# Shaping a minibinder for an Acinetobacter DUF2845 protein

The surface this binder covers is a stretch of beta strands and connecting loops, with aromatic rings set among acidic and basic side chains. It belongs to a DUF2845 domain-containing protein from an unclassified Acinetobacter.

Target sequence: MKYLIFGVILAFCTTAYAANDSRSVRSPDGVIVILGDSRQKVLDAFRRDRPISVNNYFLDDGRVYGRATDYVYQVDNSNYTITVLRERVYRISWERR

Starting minibinder, 93 residues: NSSAYRYSENELSSLYEIARRRRGKLKGRKKATYAEVKNLLRELGIEVIEEEESEDSLFDILFNAAYLMRKKGVSEEEIERILKEIVEKLENQ

The predicted pose of the binder on its target:
């Protein structure tokens, strides 16, 4: 009984907010990308930077749903994930390398 | 938080194929047909969502409707039947 409850708590903890949210990111070229910016603004801001990964998927987070892309870039000592949902920046998060 | 899901293209491929087949029946139709599709979906209680800057907003409407129906537990056979009825009401205009 105790171990089942403990295991459930750990599973919920692993789904809760492992990355830091931000409203903006400054690209290495000095261009600032913010929530609501277009996909093209992201690509232009990072045109001299290869993303670590690009993932296309269908997002459903309970509030919004649609086609999404995660662009992961290294900025300084962090990996920034820029989530583009329906062609607009929906979320910017980062995690120190 | 059980409501946060990310689906690969393979996980939704059957819904994509359903939407593509039904969209194909409306090839060459005018924008007024799009409004009629949206209204019929709304009468069924299905939220209508369009992608911004989409090249084919009718496809997106049908695909998102199929997704919502599957999320509510409608079988893929029933999803295609429902979309087929909507499309057939608008064919031959």
């Amino acid at each position: 009984m105790k171990y089942l409850i403990f295991g459930v708590i750990l599973a919920f903890c692993t789904t809760a907010y492992a990355a830091n949210d931000s409203r903006s990111v400054r690209s290495p070229d000095g261009v600032i990308v913010i929530l609501g910016d277009s996909r093209q603004k992201v690509l232009d801001a990072f045109r001299r930077d290869r993303p670590i990964s690009v993932n296309n998927y269908f997002l459903d987070d309970g509030r919004v749903y649609g086609r999404a892309t995660d662009y992961v870039y290294q900025v300084d000592n962090s990996n920034y994930t820029i989530t583009v949902l329906r062609e607009r920046v929906y979320r910017i998060s980062w995690e120190r390398r | 938080n059980s409501s946060a899901y990310r689906y690969s293209e393979n996980e939704l491929s059957s819904l994509y194929e359903i939407a593509r087949r039904r969209r194909g029946k409306l090839k060459g139709r005018k924008k007024a047909t799009y409004a009629e599709v949206k209204n019929l979906l709304r009468e069924l209680g299905i939220e209508v969502i369009e992608e911004e800057e989409s090249e084919d907003s009718l496809f997106d409407i049908l695909f998102n409707a199929a997704y919502l129906m599957r999320k509510k537990g409608v079988s893929e056979e029933e999803i295609e039947r429902i979309l087929k009825e909507i499309v057939e009401k608008l064919e031959n205009q």

All structures and outcomes here come from computation, not from experiment. The starting design has no reliably predicted pose on the target. Each round makes one or two swaps in the template, the best design so far. Swapped residues are always the binder's.

## Serine in place of Glu50

With this loop swap, engagement with the target likely intensifies. A credible pose emerges, with Ser50 resting against the target's Tyr65. A small, neutral side chain may sit beside that ring more easily than glutamate, though there is no dependable earlier pose to compare. Ser50 enters the template.

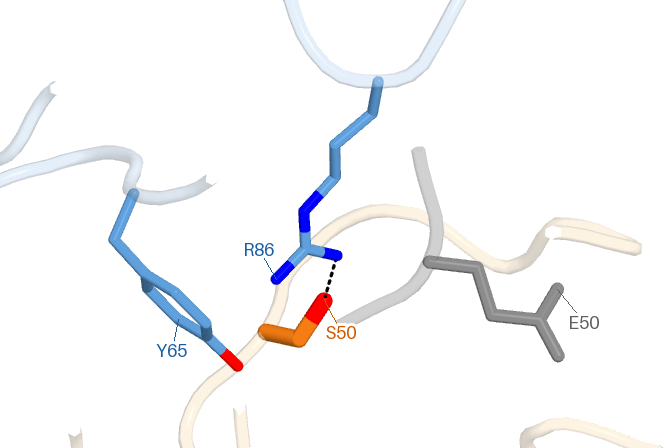
Serine in place of Glu50 near the target's Tyr65 and Arg86, with the old side chain gray, the new one orange and target residues blue. Dashes in these pictures mark polar contacts in a single prediction; some don't hold up in repeat predictions, and the text doesn't count them.

## Valine in place of Leu12, aspartate in place of Asn64

This pair brings a predicted loss of affinity. In the template, Leu12 on helix 1 meets the target's Phe58, and Asn64 on helix 3 meets its Tyr65. The variant's pose is uncertain. Shorter reach or a new charge beside a ring could each be responsible.

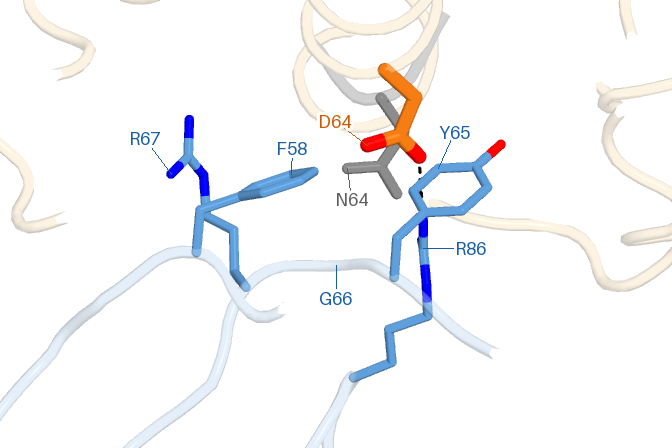
Aspartate in place of Asn64, with the target's Phe58, Tyr65, Arg67 and Arg86.

## Proline in place of Glu52

The interface is plausibly less stable after this swap. Glu52, in a loop, only grazes the target's Arg86, yet with proline the pose becomes unreliable. So faint a contact hardly explains the result.

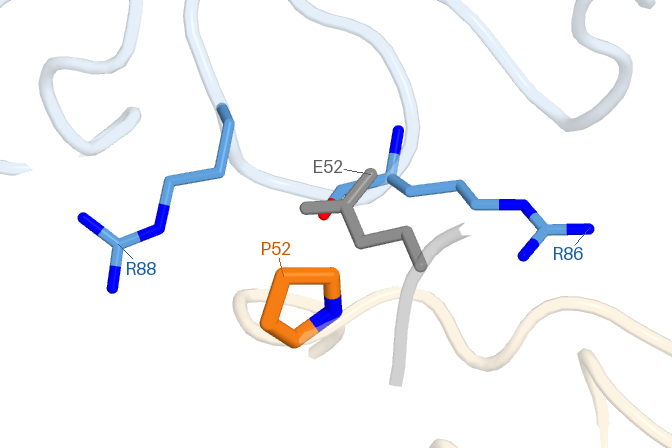
Proline in place of Glu52, near the target's Arg86 and Arg88.

## Valine in place of Tyr7

Next to the template, this variant is predicted to bind worse. Tyr7, on the binder's strand, hydrogen bonds backbone to backbone with the target's Phe58 and also packs against it. Valine suits strands but offers much less surface, which may be why no clear pose remains.

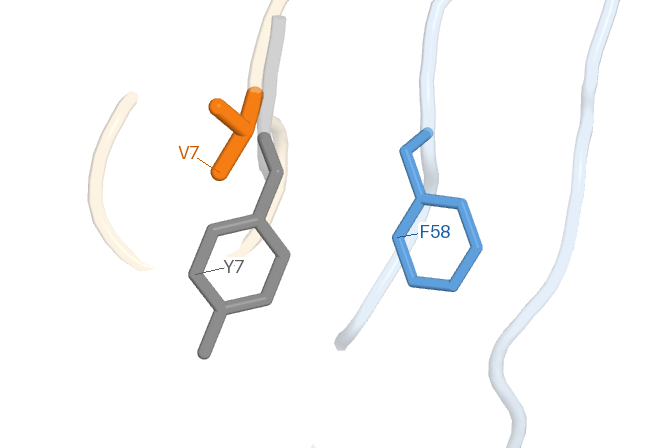
Valine in place of Tyr7, beside the target's Phe58.

## Lysine in place of Tyr5

The modeled complex suggests that this swap tightens binding. Both residues make the same backbone hydrogen bond from the strand to the target's Asp60, while Ser50 now loses touch with the target's Tyr65. Positive charge may suit this acidic neighborhood, but no new contact accounts for the gain. Lys5 is carried forward.

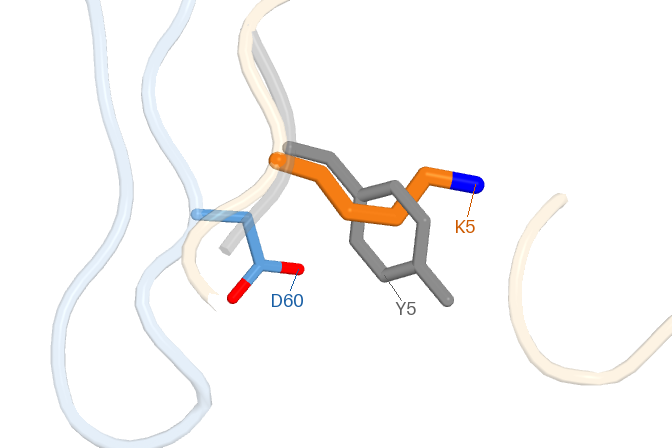
Lysine in place of Tyr5, beside the target's Asp60.

## Aspartate in place of Asn64, valine in place of Tyr67

With these in place, expected binding is far weaker than the template's. Asn64 lies against the target's Tyr65, while the binder's Tyr67 packs on the target's Phe58 and Asp60 and hydrogen bonds to the latter. Valine has neither ring nor hydroxyl, but either swap could underlie the loss of a credible pose.

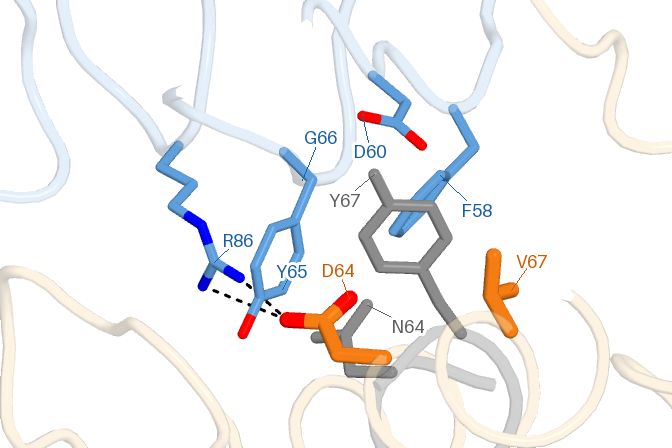
Aspartate in place of Asn64 and valine in place of Tyr67, with the target's Phe58, Asp60 and Tyr65.

## Glutamate in place of Arg6, phenylalanine in place of Asp60

Engagement with the target likely fades sharply. Arg6 packs against and hydrogen bonds to the target's Tyr57, and forms a salt bridge with its Asp70, despite sitting near its like-charged Arg91. The binder's Asp60 pairs with the target's Arg67. Reversing one charge and erasing the other forfeits both bridges, a plausible reason the pose becomes doubtful.

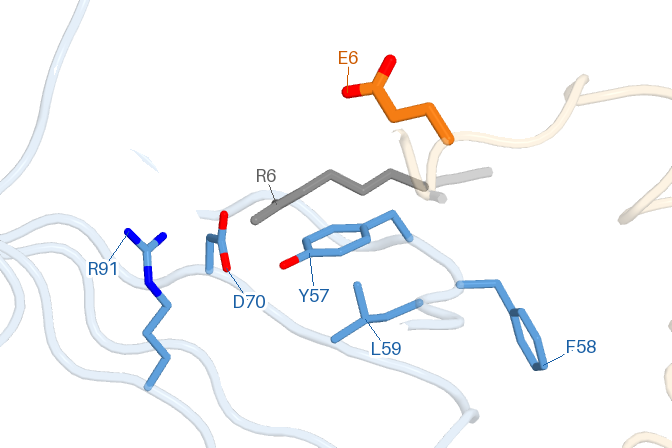
Glutamate in place of Arg6, near the target's Tyr57, Asp70 and Arg91.

## Serine in place of Leu12, threonine in place of Asn64

The prediction is a large drop in affinity. The template's contacts with the target's Phe58 and Tyr65 give way to an unsettled pose. Serine lacks leucine's hydrophobic bulk, and branched threonine often fits helices poorly, but their effects cannot be separated here.

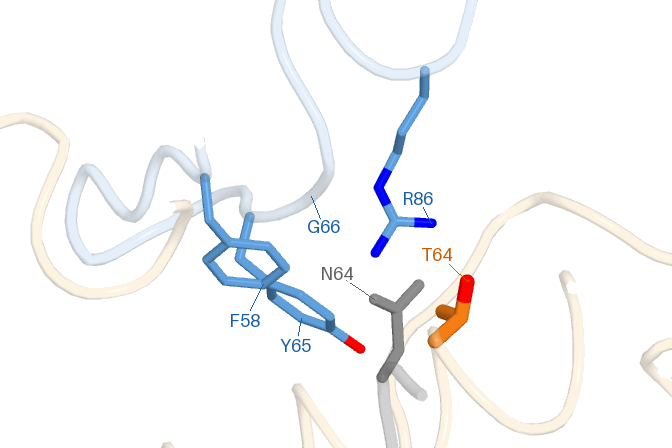
Threonine in place of Asn64, with the target's Phe58, Tyr65 and Arg86.

## Tryptophan in place of Lys71

This interface is plausibly much less stable. Lys71, on helix 3, forms a salt bridge with the target's Asp60. Bulky, neutral tryptophan cannot replace that pairing, and the variant finds no convincing pose. Since the swap comes alone, it is good evidence that lysine matters here.

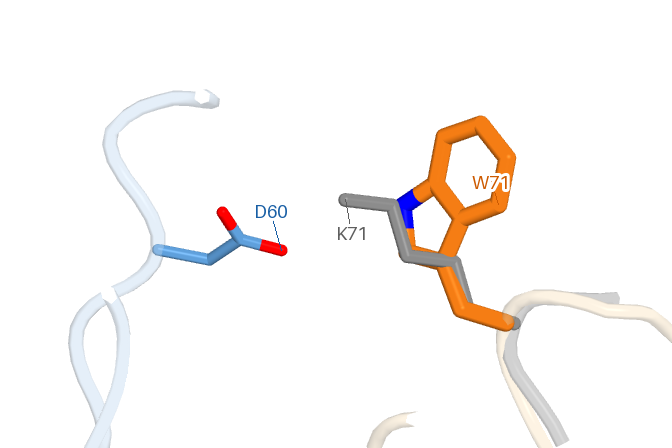
Tryptophan in place of Lys71, near the target's Asp60.

## Glutamate in place of Ala35

This variant is predicted to bind about as well as the template. Position 35 lies on helix 2, where neither residue keeps up any contact with the target, so the added charge presumably has little to act on. The template keeps alanine.

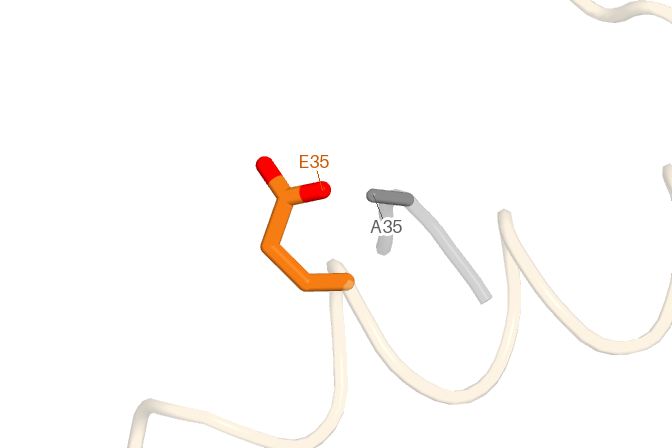
Glutamate in place of Ala35, with no target residue near enough to draw.

## Isoleucine in place of Ala4, proline in place of Glu52

Modeling suggests that this pair strengthens binding. Ala4 touches the target's Asp61, and the larger isoleucine also reaches its Leu59, a natural hydrophobic partner. Pro52 brushes the target's Arg86 and Glu87, where Glu52 has no lasting contact in this template. Arg6 gives up its hydrogen bond to the target's Tyr57 and its bridge to Asp70.

Proline alone fared worse earlier, which makes isoleucine a tempting explanation, but the template has changed since and Ile4 is never tested alone. Both swaps are kept.

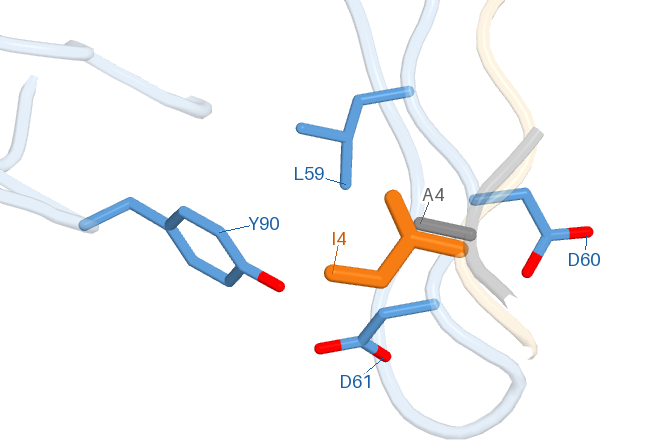
Isoleucine in place of Ala4, with the target's Leu59, Asp60 and Asp61.

## Proline in place of Ile49

With proline here, computed binding is weaker than the template's. Ile49, in a loop, packs against the target's Tyr65 and Arg86, and its backbone hydrogen bonds to Arg86. Proline keeps both packing contacts but loses the bond, perhaps because its ring constrains the backbone and leaves no amide hydrogen.

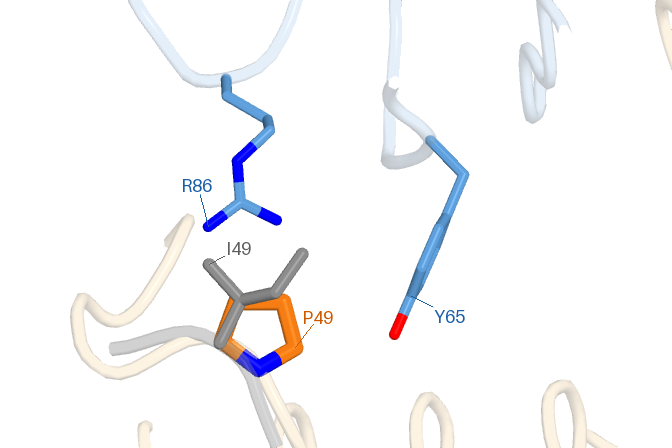
Proline in place of Ile49, beside the target's Tyr65 and Arg86.

## Arginine in place of Ser3, glutamate in place of Tyr7

Engagement likely falls away steeply, and no trustworthy pose remains. Ser3 only skims the target's Asp60 and Asp61, whereas Tyr7 lies against its Phe58. Trading that tyrosine for a charge is the likelier culprit, given the earlier valine result, though arginine may contribute.

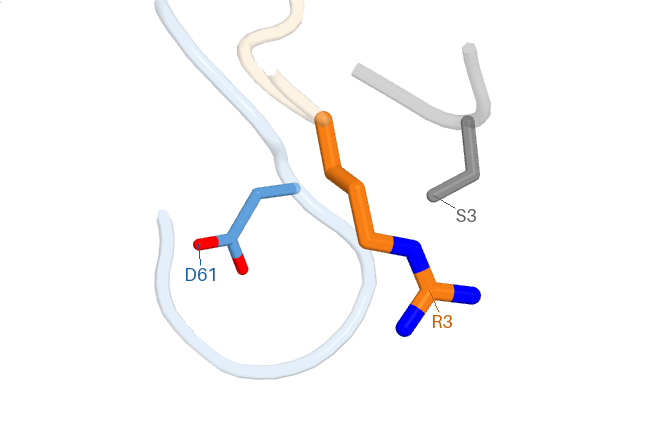
Arginine in place of Ser3, near the target's Asp61.

## Glutamine in place of Arg6, isoleucine in place of Phe59

These swaps give a large predicted affinity loss. Arg6 rests on the target's Tyr57, and the binder's Phe59 on the target's Arg67. Both pair an arginine with an aromatic ring, often a favorable match. Glutamine would ease repulsion from the target's Arg91, but with both pairings removed the pose is uncertain.

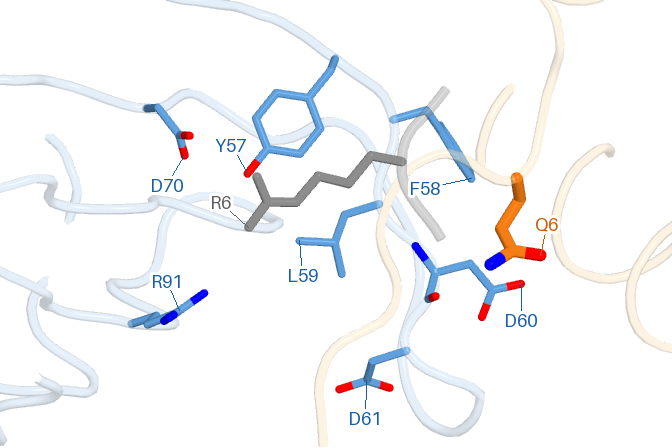
Glutamine in place of Arg6, near the target's Tyr57, Asp70 and Arg91.

## Histidine in place of Ile49

The interface is plausibly far less stable. Histidine retains the packing and backbone hydrogen bond with the target's Arg86 but loses contact with its Tyr65. On helix 3, Leu68 takes over from Tyr67 against that same ring. A polar side chain may suit this spot poorly, although the contacts do not fully explain so large a drop.

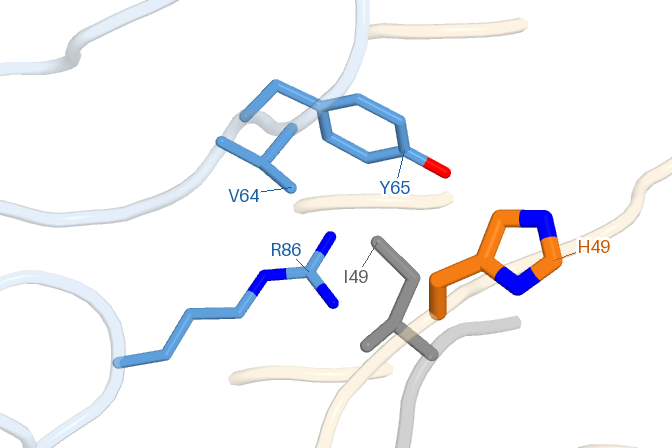
Histidine in place of Ile49, with the target's Val64, Tyr65 and Arg86.

## Leucine in place of Ile49, methionine in place of Phe63

Compared with the template, this variant is predicted to bind better. Leu49 leaves the target's Tyr65 and Arg86, backbone bond included, and settles against its Arg63. Met63, on helix 3, keeps phenylalanine's contact with the target's Phe58 but not with Arg67. The binder's Glu55 gains a salt bridge to the target's Arg88.

Leu68 again replaces Tyr67 against the target's Tyr65, so that shift cannot by itself decide the outcome. Neither swap can take sole credit, and both are kept.

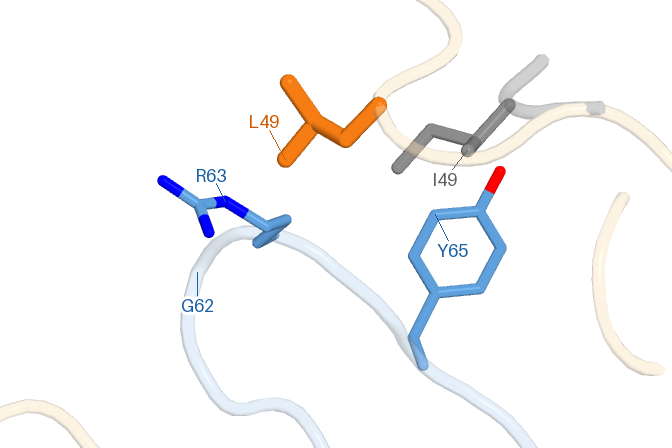
Leucine in place of Ile49, with the target's Gly62, Arg63 and Tyr65.

## The resulting design

The best design carries Ile4, Lys5, Leu49, Ser50, Pro52 and Met63. Its interface is modeled with confidence, and its predicted binding is far better than the starting design's.

Final sequence: NSSIKRYSENELSSLYEIARRRRGKLKGRKKATYAEVKNLLRELGIEVLSEPESEDSLFDILMNAAYLMRKKGVSEEEIERILKEIVEKLENQ

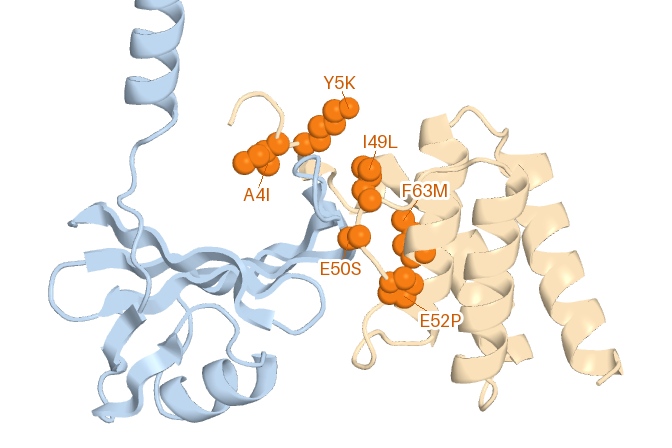
The final complex, with the target pale blue, the binder pale orange and side chains that differ from the start as orange spheres.

## What this target wants

The predictions favor a binder strand that pairs its backbone with the target's Phe58 and Asp60, through binder positions 7 and 5. They also favor hydrophobic and aromatic side chains around the target's Phe58, here Tyr7, Leu12, Met63 and Tyr67. The binder's Asn64 and Leu68 cover the target's Tyr65, Arg6 rests on its Tyr57, and Ile4 and Leu49 meet its Asp61 and Arg63.

Complementary charges surround this core. The binder's Lys71 pairs with the target's Asp60, while the binder's Glu55, Asp56 and Asp60 pair with the target's Arg88, Arg86 and Arg67, respectively. The binder's Tyr16 and Phe59 also lie against that last arginine.

Single swaps argue against valine at binder position 7, tryptophan at 71, and proline or histidine at 49. Paired swaps suggest, less certainly, that it is best to avoid shrinking Leu12 or Tyr67 and to leave the binder's Arg6, Phe59, Asp60 and Asn64 as they are.